The antibody Fv covers a surface of the DUF1830 domain-containing protein where a helix runs beside a few strands. VH lies along the helix, while VL covers an aromatic patch on the strands and reaches the helix's far end.

The target sequence: MDFPDDFQPRQIVYLENNNQRLYAEVIQVVDSRQMCWVRPLILVTFPSDPSVTFEQLPSVTDLRSTADLFWHSTLFRPALDTEVIPFLVGQTATEPSVETNPIDIAQLNQFVRRVWQAYQDAQRVKFES

The starting Fv: VH: EVQLVESGGGLIQPGGSLRLSCAASGLELRYYDMHWVRQAPGKGLEWVSVLWNEGITYYADSVKGRFTISRNNSKNTLYLQMNSLRAEDTAIYYCARSQLFIIDSWGQGTLVTVSS VL: DIQMTQSPSSVSASVGDRVTITCRASQGISIWLAWYQQKPGKAPQLLIYAASILHSGVPPRFSGSGSGTDFTLTITSLQPEDFASYYCQQYDVMGPRTFGGGTKVEIK

Computed backbone of the complex, before any changes:
Amino acid sequence: MDFPDDFQPRQIVYLENNNQRLYAEVIQVVDSRQMCWVRPLILVTFPSDPSVTFEQLPSVTDLRSTADLFWHSTLFRPALDTEVIPFLVGQTATEPSVETNPIDIAQLNQFVRRVWQAYQDAQRVKFES
Amino acid sequence: EVQLVESGGGLIQPGGSLRLSCAASGLELRYYDMHWVRQAPGKGLEWVSVLWNEGITYYADSVKGRFTISRNNSKNTLYLQMNSLRAEDTAIYYCARSQLFIIDSWGQGTLVTVSS
Amino acid sequence: DIQMTQSPSSVSASVGDRVTITCRASQGISIWLAWYQQKPGKAPQLLIYAASILHSGVPPRFSGSGSGTDFTLTITSLQPEDFASYYCQQYDVMGPRTFGGGTKVEIK
């Protein structure tokens, strides 16, 4: 049984670029526009050097107080429960900030911009061959 | 509360130079994407430039090579350096902030008049 | 650059009227279109983003629709505070943003 391409509300999904993943909760899927509305949860940054990863933990940024994202559904991947539960347990045990941290907003904006640029670059290469 | 206050507008002759400033309060500019948008008297909005928060810049073709967007993080101020000014550069210049690509905050504007 | 063609350039209307403004992009921009309202003597304000999503605090009489190249802003029951100029703006690319030419909504 294949994992469906259709996302469901409350499902955890992620965007990936380089050594970073944005995990988010699906709020709504808009199939007719191939878009989904997601609420960011965390940005996880994995160590980029595998030779030192055995003692380095991924860094986690709490994005729950930043902003909802309306984005291409085809760019998201479904998250496996086992990969997100440890990070989400830590987040839910800590009260999210009432005030938005501008560093967290900047990280979200920069990450989404990098994902967007990579998508645009891939489309240009496809059309040029 | 986010406030953006432009200054530095005025009357200048063609070929002259002028630097606009946008002082921000209620946000630290270095974390946001910032724009200049202009509006000639009685005309529509024209996008001029963006400074993405990581430092990348883009310009409208009409100003490319003549205008430079920049910021000073310690003064929390955005700038637009305008060189080789022309009559068609006459406009109200707004600074604006964007998040997730969407401009959602605007200053009040400063008038630049380029005439002989 | 992506050209944005907005129509009509002006419309005279009465309170309670339905007003429809259109915007056409010179190439496909998916849903990456915003609408701005500018009252006389004021800076613009965001109304709608992603073609159809109302910005916080925008009354539900405003609606946006469209994708690709053709977009519409609708005001379903015009109020006195809605007499203003309206601009569409594409943000499909990293660099240039492009505004439509604007539509002035005037009291009849």
């Amino acid at each position: 049984m294949d994992f469906p391409d259709d996302f469901q509300p409350r499902q955890i999904v992620y965007l990936e670029n380089n050594n970073q993943r944005l995990y988010a909760e699906v709020i709504q899927v808009v199939d007719s526009r191939q878009m989904c509305w997601v609420r960011p949860l965390i940005l996880v940054t994995f160590p980029s050097d595998p030779s030192v990863t055995f003692e380095q933990l991924p860094s986690v940024t709490d994005l729950r107080s930043t902003a909802d994202l309306f984005w291409h559904s085809t760019l998201f991947r479904p998250a496996l429960d086992t990969e997100v539960i440890p990070f989400l347990v830590g987040q839910t045990a800590t009260e999210p900030s009432v005030e938005t941290n501008p560093i967290d907003i900047a990280q979200l904006n920069q990450f989404v911009r990098r994902v967007w640029q990579a998508y645009q670059d891939a489309q240009r290469v496809k059309f040029e061959s | 509360e986010v406030q953006l206050v432009e200054s530095g507008g005025g009357l200048i002759q063609p070929g002259g130079s002028l630097r606009l400033s946008c002082a921000a309060s209620g946000l630290e500019l270095r974390y946001y994407d910032m724009h200049w948008v202009r509006q000639a008297p009685g005309k529509g909005l024209e996008w001029v430039s963006v400074l993405w928060n990581e430092g990348i810049t883009y310009y409208a073709d009409s100003v490319k090579g003549r205008f430079t967007i920049s910021r000073n993080n310690s003064k929390n101020t955005l700038y637009l350096q305008m060189n080789s000014l022309r009559a068609e550069d006459t406009a109200i210049y707004y600074c604006a902030r964007s998040q997730l690509f969407i401009i959602d905050s605007w200053g009040q504007g400063t008038l630049v008049t380029v005439s002989s | 650059d992506i050209q944005m063609t907005q129509s009509p350039s002006s419309v005279s209307a009465s309170v309670g009227d339905r007003v429809t403004i259109t915007c056409r992009a010179s190439q496909g921009i998916s849903i990456w279109l915003a609408w701005y309202q500018q009252k006389p003597g004021k800076a613009p304000q965001l109304l709608i983003y992603a073609a159809s999503i109302l910005h916080s605090g925008v009354p539900p009489r405003f609606s946006g629709s469209g994708s690709g190249t053709d977009f519409t802003l609708t005001i379903t029951s015009l109020q006195p505070e809605d007499f203003a100029s309206y601009y569409c703006q594409q943000y499909d690319v990293m660099g240039p943003r492009t505004f439509g030419g604007g539509t002035k909504v005037e009291i009849k």

All structures and changes in binding here come from computation, not experiment. Numbering is sequential along each chain; binder residues carry VH or VL, and unprefixed residues are the target's.

At the start, VH Tyr31 and VH Tyr32 rest near Pro102, and VH Leu100 and VH Phe101 lie further along the helix. Arg113 forms salt bridges with VH Asp33 and VH Glu54, while VL Ile31 and VL Trp32 cover the strands around Met35.

For the variant with VH Leu100Gln, VL Ile31Tyr and VL Ser52Gln, binding probably deteriorates. VH Leu100 sits against Leu108, Asn109 and Val112, and both VL positions meet Arg33. The variant cannot be placed reliably. A polar amide may suit the leucine's greasy site poorly, but the edits are not separated.

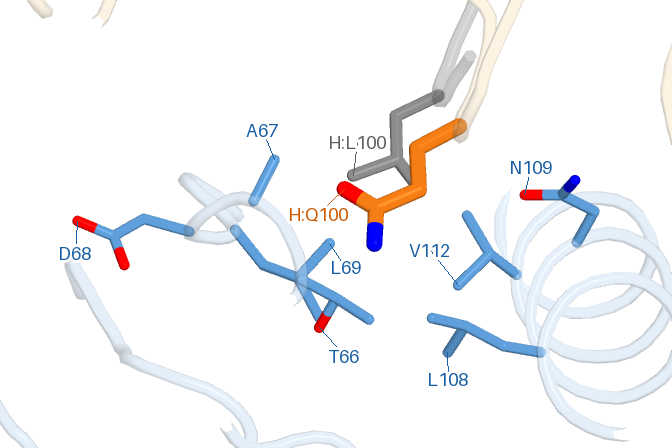
VH Leu100Gln near Leu108, Asn109 and Val112, with the old side chain gray, the new one orange and target residues blue. Each close-up shows one of several predicted models, with close polar atoms joined by dashes; the text follows the consensus of the predictions, so the two can differ.

Once VH Trp52Tyr, VL Ile53Phe and VL Asp92His are introduced, the predicted interaction weakens sharply. The original residues respectively lean on Arg113, contact Phe70 and graze Trp116 and Gln120. Without a dependable model of the new complex, no single edit takes the blame.

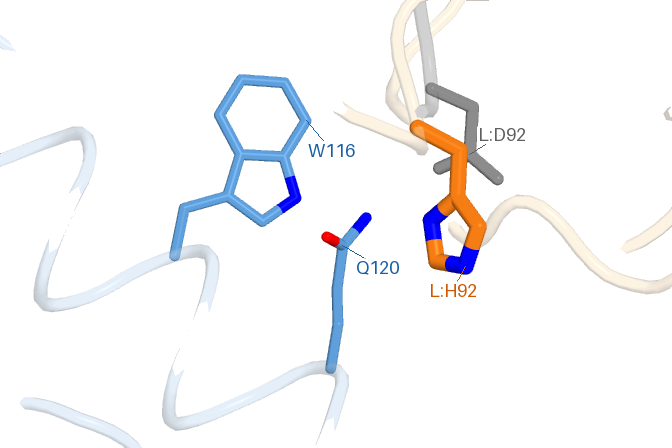
VL Asp92His beside Trp116 and Gln120.

Carrying VH Trp52Tyr alone, the binder is expected to bind more weakly than the incumbent, still the starting Fv. The indole lies against Arg113, and the tyrosine's placement is uncertain. Its smaller ring or its hydroxyl may suit that spot less well.

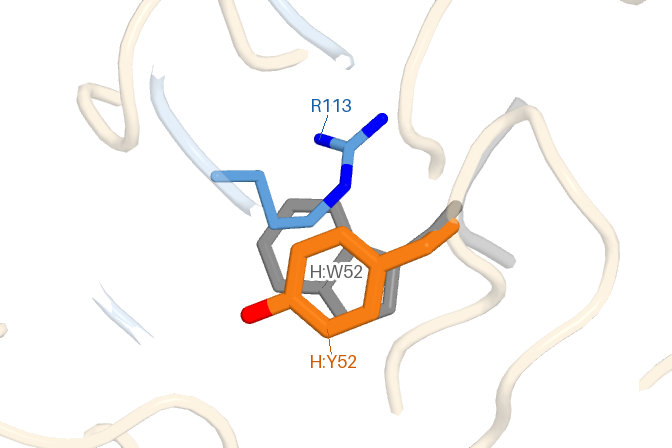
VH Trp52Tyr beside Arg113.

For the VL Ile31Tyr variant, binding probably persists about unchanged. Tyrosine keeps the isoleucine's contacts with Arg33, Met35 and Phe70 and adds a hydrogen bond to the Arg33 backbone, without evident benefit. The edit is not kept, but its neutrality points to the other edits in the first design's loss.

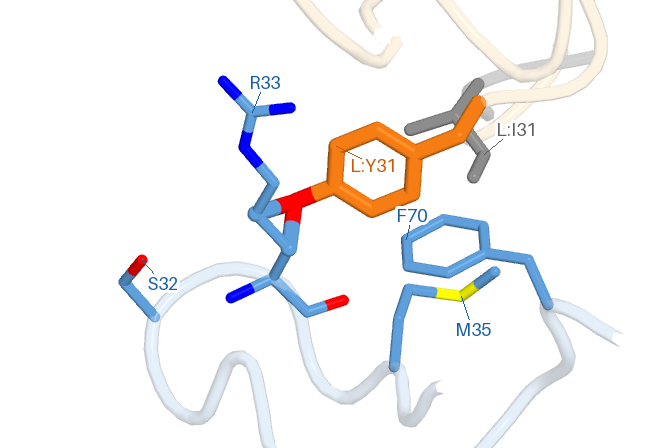
VL Ile31Tyr among Arg33, Met35 and Phe70.

Once VH Trp52Phe, VH Gln99Thr and VL Asp92Ser are introduced, the modelled interaction weakens greatly. VH Trp52 contacts Arg113, whereas VH Gln99 only brushes Ile105 and Asn109, and VL Asp92 is similarly peripheral. No trustworthy structure emerges, leaving the cause open.

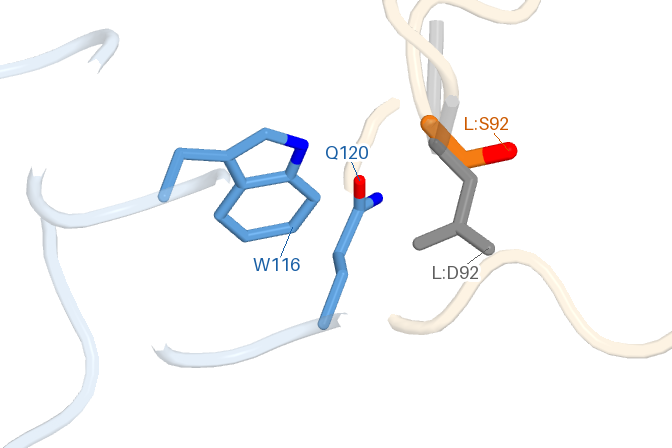
VL Asp92Ser near Trp116 and Gln120.

Carrying VH Asp33Asn, the binder forms a predicted interaction far weaker than the incumbent's. Asparagine has nearly the shape of aspartate but cannot form its salt bridge with Arg113. Although the new arrangement is unresolved, such a conservative edit suggests that the charge itself matters.

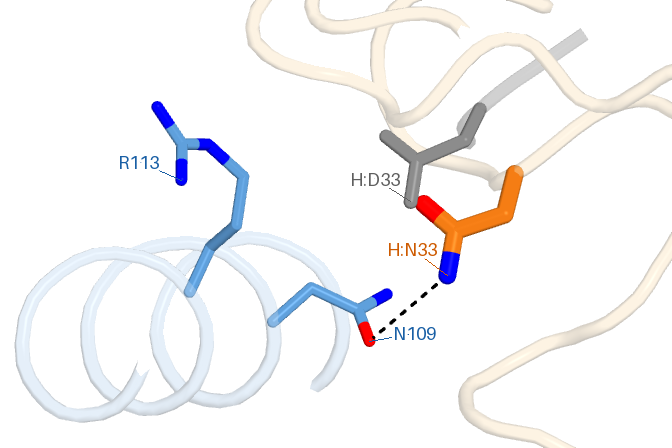
VH Asp33Asn beside Asn109 and Arg113.

For the variant with VH Trp52Phe, VL Val93Pro and VL Met94Leu, binding probably improves. VH Phe52 stays against Arg113. Where valine makes no lasting contact, VL Pro93 meets Trp116 and hydrogen-bonds through its backbone to Arg113; VL Leu94 retains Arg113 and Trp116 and adds Gln117. Elsewhere, VL Ser30 gains a hydrogen bond to His72, and VH Asn53 loses one to Gln110. Proline may hold the loop in a shape that fits the helix, though its contribution is not isolated. All three edits pass into the new incumbent.

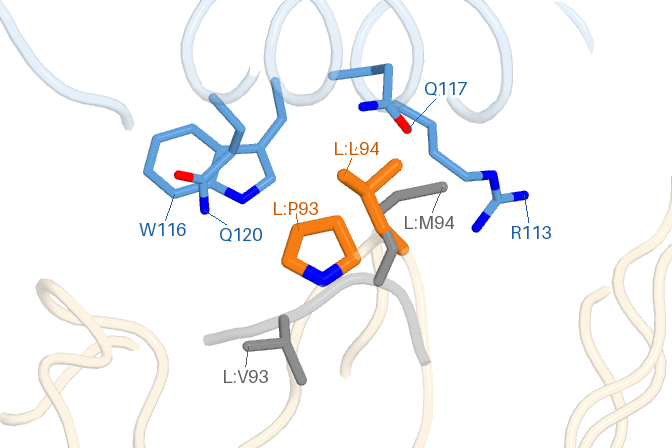
VL Val93Pro and VL Met94Leu near Arg113, Trp116 and Gln117.

Once VH Asn53Arg, VH Glu54Trp and VL Ile53Tyr are introduced, the computed interaction weakens severely. In the incumbent, both VH residues touch Gln110, VH Glu54 pairs with Arg113, and VL Ile53 meets Phe70. The variant has no convincing placement, but removing an acid and adding a positive charge near Arg113 is plausibly costly.

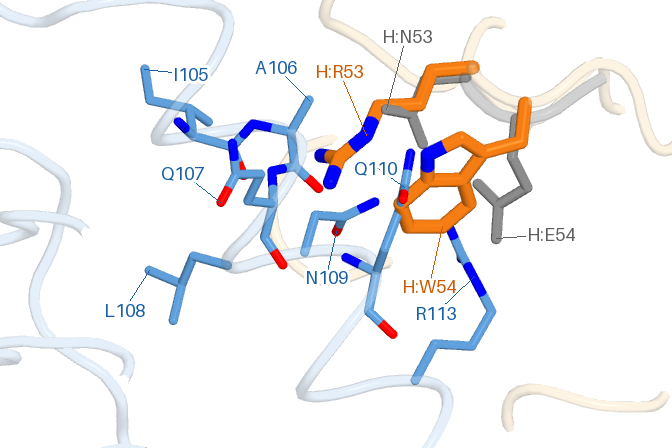
VH Asn53Arg and VH Glu54Trp laid onto the earlier design's pose, near Gln110 and Arg113.

Carrying VL Ile53Val, VL Asp92Ser and VL Arg97Tyr, the binder is predicted to bind more strongly than the incumbent. VL Val53 still reaches Phe70, VL Ser92 gives up a marginal touch on Trp116, and VL position 97 has no steady contact before or after. The benefit may be indirect: VL Tyr49 now meets Phe70, VL Pro93 meets Trp71 and VH Phe101 meets Asn109, although VL Ser30 loses its bond to His72. This design becomes the incumbent.

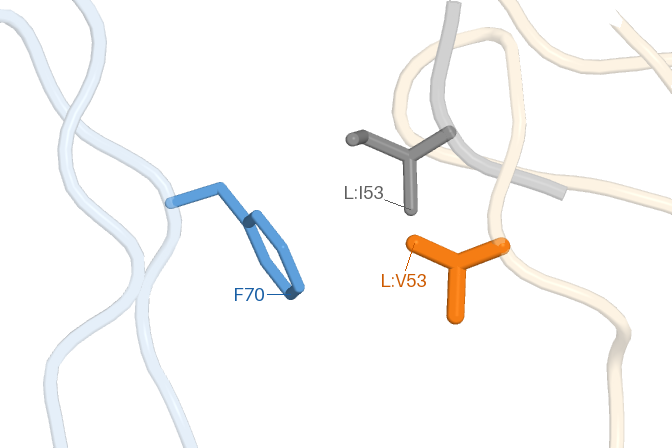
VL Ile53Val beside Phe70.

For the variant with VH Phe52Tyr, VL Trp32Tyr and VL Pro93Val, binding probably deteriorates. VH Tyr52 keeps Arg113. VL Tyr32 retains Trp71 and Trp116 and bonds to the His72 backbone, but loses Met35. VL Val93 touches only Gln120, surrendering the proline's contacts with Trp71, Trp116 and Arg113. Thinner coverage of this largely nonpolar patch may outweigh the contacts gained elsewhere.

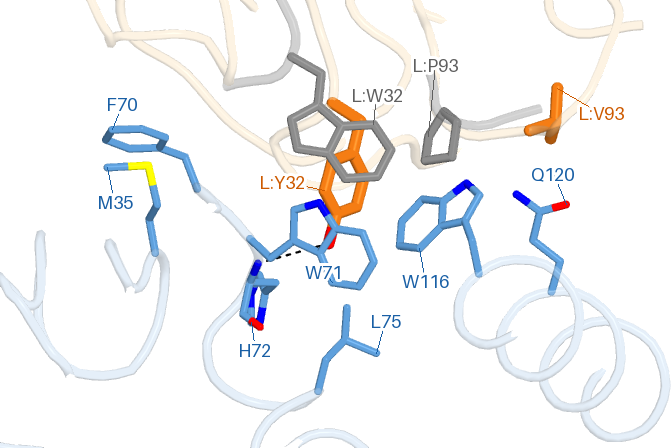
VL Trp32Tyr and VL Pro93Val among Met35, Trp71, His72 and Trp116.

Once VH Tyr58Lys is introduced, the predicted interaction strengthens. Neither side chain holds a contact with the target. Over in VL, Ile31 gains a contact with the target's Asp31, and VL Trp32 hydrogen-bonds to the Phe70 backbone, but the contacts do not explain how lysine helps. The edit is carried forward.

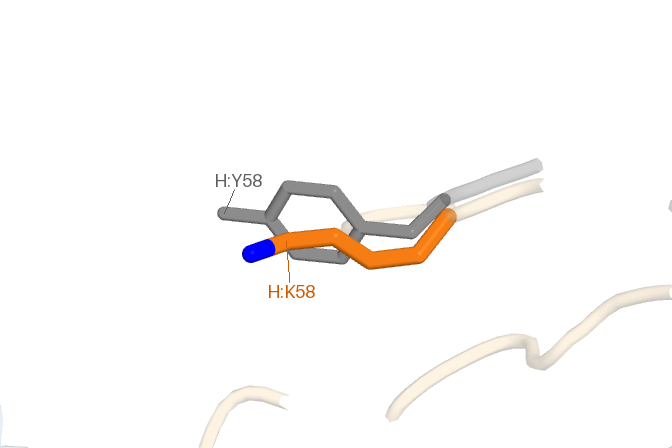
VH Tyr58Lys, with no target residue close enough to draw.

Carrying VH Phe101Ile, the binder is expected to bind far more weakly than the incumbent. The ring lies against Val112 and Arg113, and the isoleucine variant finds no reliable fit. Hydrophobicity alone seems insufficient; a flat aromatic face probably suits the arginine better than a branched chain.

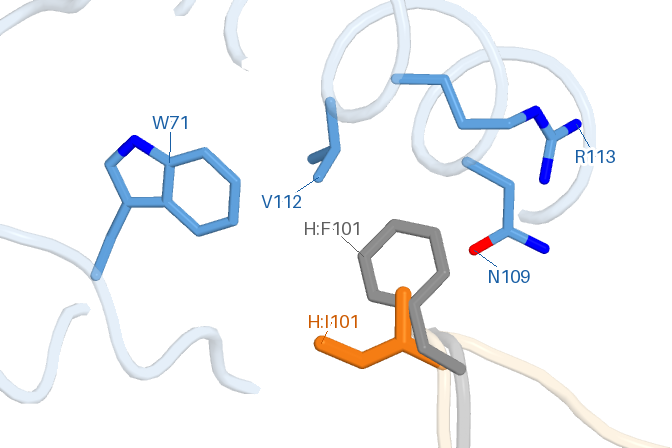
VH Phe101Ile near Trp71, Val112 and Arg113.

For the variant with VH Leu29Ile, VH Ile56Gly and VH Gln99Thr, binding probably stays much the same. The first two positions do not engage the target in either form, and VH Thr99 still skims Ile105 while losing a faint contact with Asn109. These peripheral sites appear tolerant, and the incumbent stands.

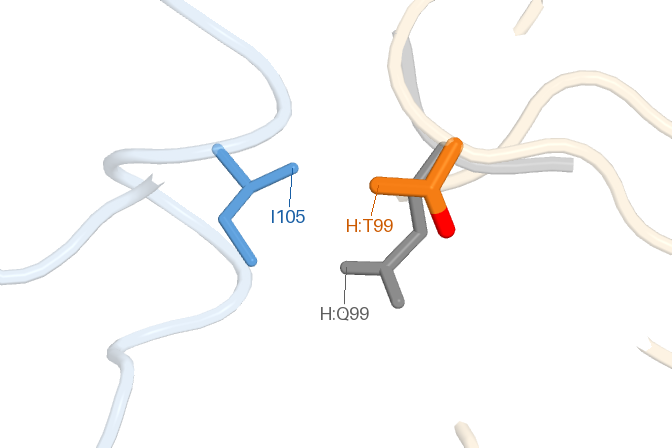
VH Gln99Thr beside Ile105.

Once VH Tyr31Leu, VH Asp33Gln and VL Pro93Leu are introduced, the modelled interaction weakens drastically. In the incumbent, VH Tyr31 covers Pro102, Ile103 and Ala106, VH Asp33 bonds to Asn109 and Arg113, and VL Pro93 nestles among Trp71, Arg113 and Trp116. The new contacts are uncertain, but given VH Asp33Asn, the lost charge could be enough.

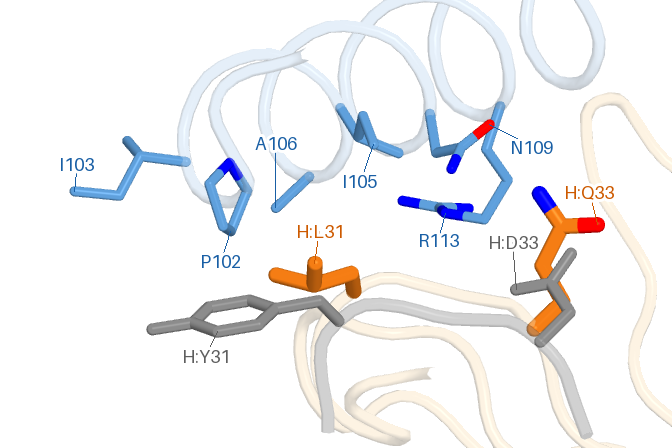
VH Tyr31Leu and VH Asp33Gln near Pro102, Ala106, Asn109 and Arg113.

Carrying VH Tyr32Ala, VL Tyr49Phe and VL Pro93Ala, the binder forms a computed interaction much weaker than the incumbent's. VH Ala32 loses light contacts with Pro102 and Ile105, and VL Phe49 grazes Phe70 as the tyrosine does. VL Ala93 loses all the proline's contacts, including the backbone bond to Arg113. That makes it the likeliest culprit, though VH Asp33 also lets go of Asn109.

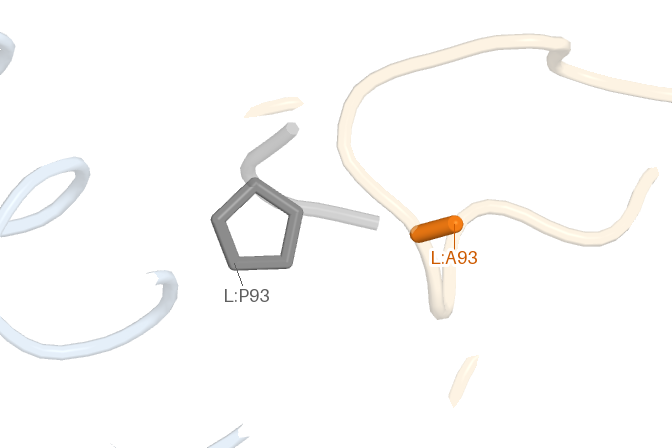
VL Pro93Ala, with the old binder laid onto the new pose and no target residue close enough to draw.

For the variant with VH Tyr32Lys, VH Leu100Val and VL Pro93Ser, binding probably deteriorates steeply. VH Tyr32 is marginal in the incumbent, but VH Leu100 reaches Ala67, Leu108 and Asn109. Valine may fall short there, and serine lacks the proline ring that fits against Trp71 and Trp116. The model is too uncertain to distinguish these explanations.

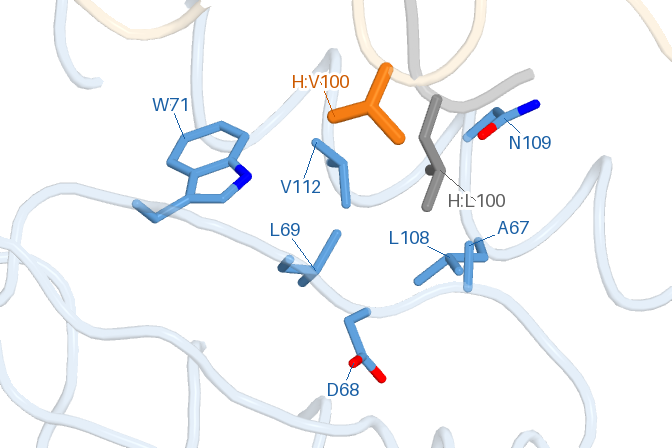
VH Leu100Val among Ala67, Leu108 and Asn109.

Once VL Leu94Tyr is introduced, the predicted interaction weakens. Tyrosine touches Arg113, Trp116 and Gln117 just as leucine does. New hydrogen bonds appear elsewhere, but VL Trp32 loses its His72 contact and its bond to the Phe70 backbone, so the bulkier ring may shift how VL sits.

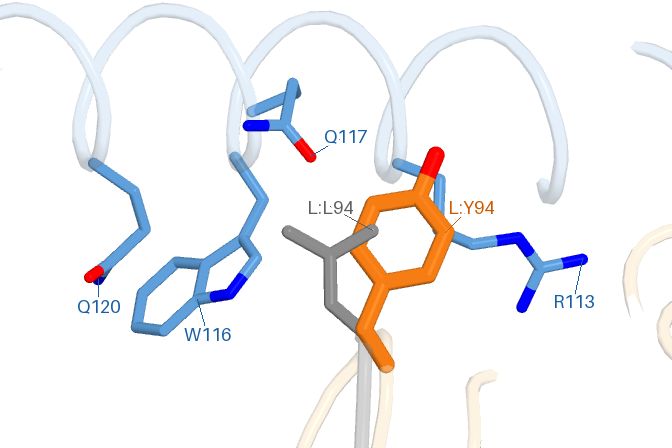
VL Leu94Tyr beside Arg113, Trp116 and Gln117.

The best design is therefore the incumbent carrying VH Trp52Phe and Tyr58Lys with VL Ile53Val, Asp92Ser, Val93Pro, Met94Leu and Arg97Tyr. It is predicted to bind far better than the start, with moderate confidence in the modelled interface.

Its sequence: VH: EVQLVESGGGLIQPGGSLRLSCAASGLELRYYDMHWVRQAPGKGLEWVSVLFNEGITKYADSVKGRFTISRNNSKNTLYLQMNSLRAEDTAIYYCARSQLFIIDSWGQGTLVTVSS VL: DIQMTQSPSSVSASVGDRVTITCRASQGISIWLAWYQQKPGKAPQLLIYAASVLHSGVPPRFSGSGSGTDFTLTITSLQPEDFASYYCQQYSPLGPYTFGGGTKVEIK

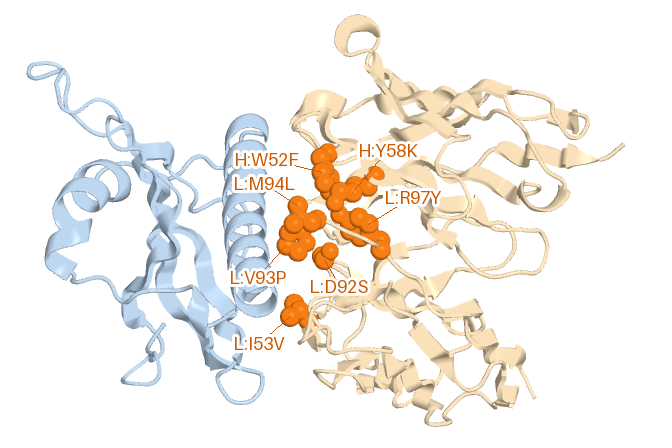
The whole final complex, with the target pale blue, the binder pale orange and side chains that differ from the start as orange spheres.

The predictions favor a binder that surrounds Arg113, with an acid at VH 33, probably another at VH 54, and an aromatic ring at VH 101. Phenylalanine serves at VH 52 in the best design, though it is never tested alone. Tyrosine at VH 31 and leucine at VH 100 cover the helix's nonpolar parts. Around Trp71 and Trp116, the models favor tryptophan at VL 32, proline at VL 93 and leucine at VL 94, largely on evidence from combined edits, while a small aliphatic residue at VL 53 suffices for Phe70. They argue against neutralizing the acids, putting isoleucine at VH 101, placing tyrosine at VH 52 or VL 94, and giving up VL Pro93.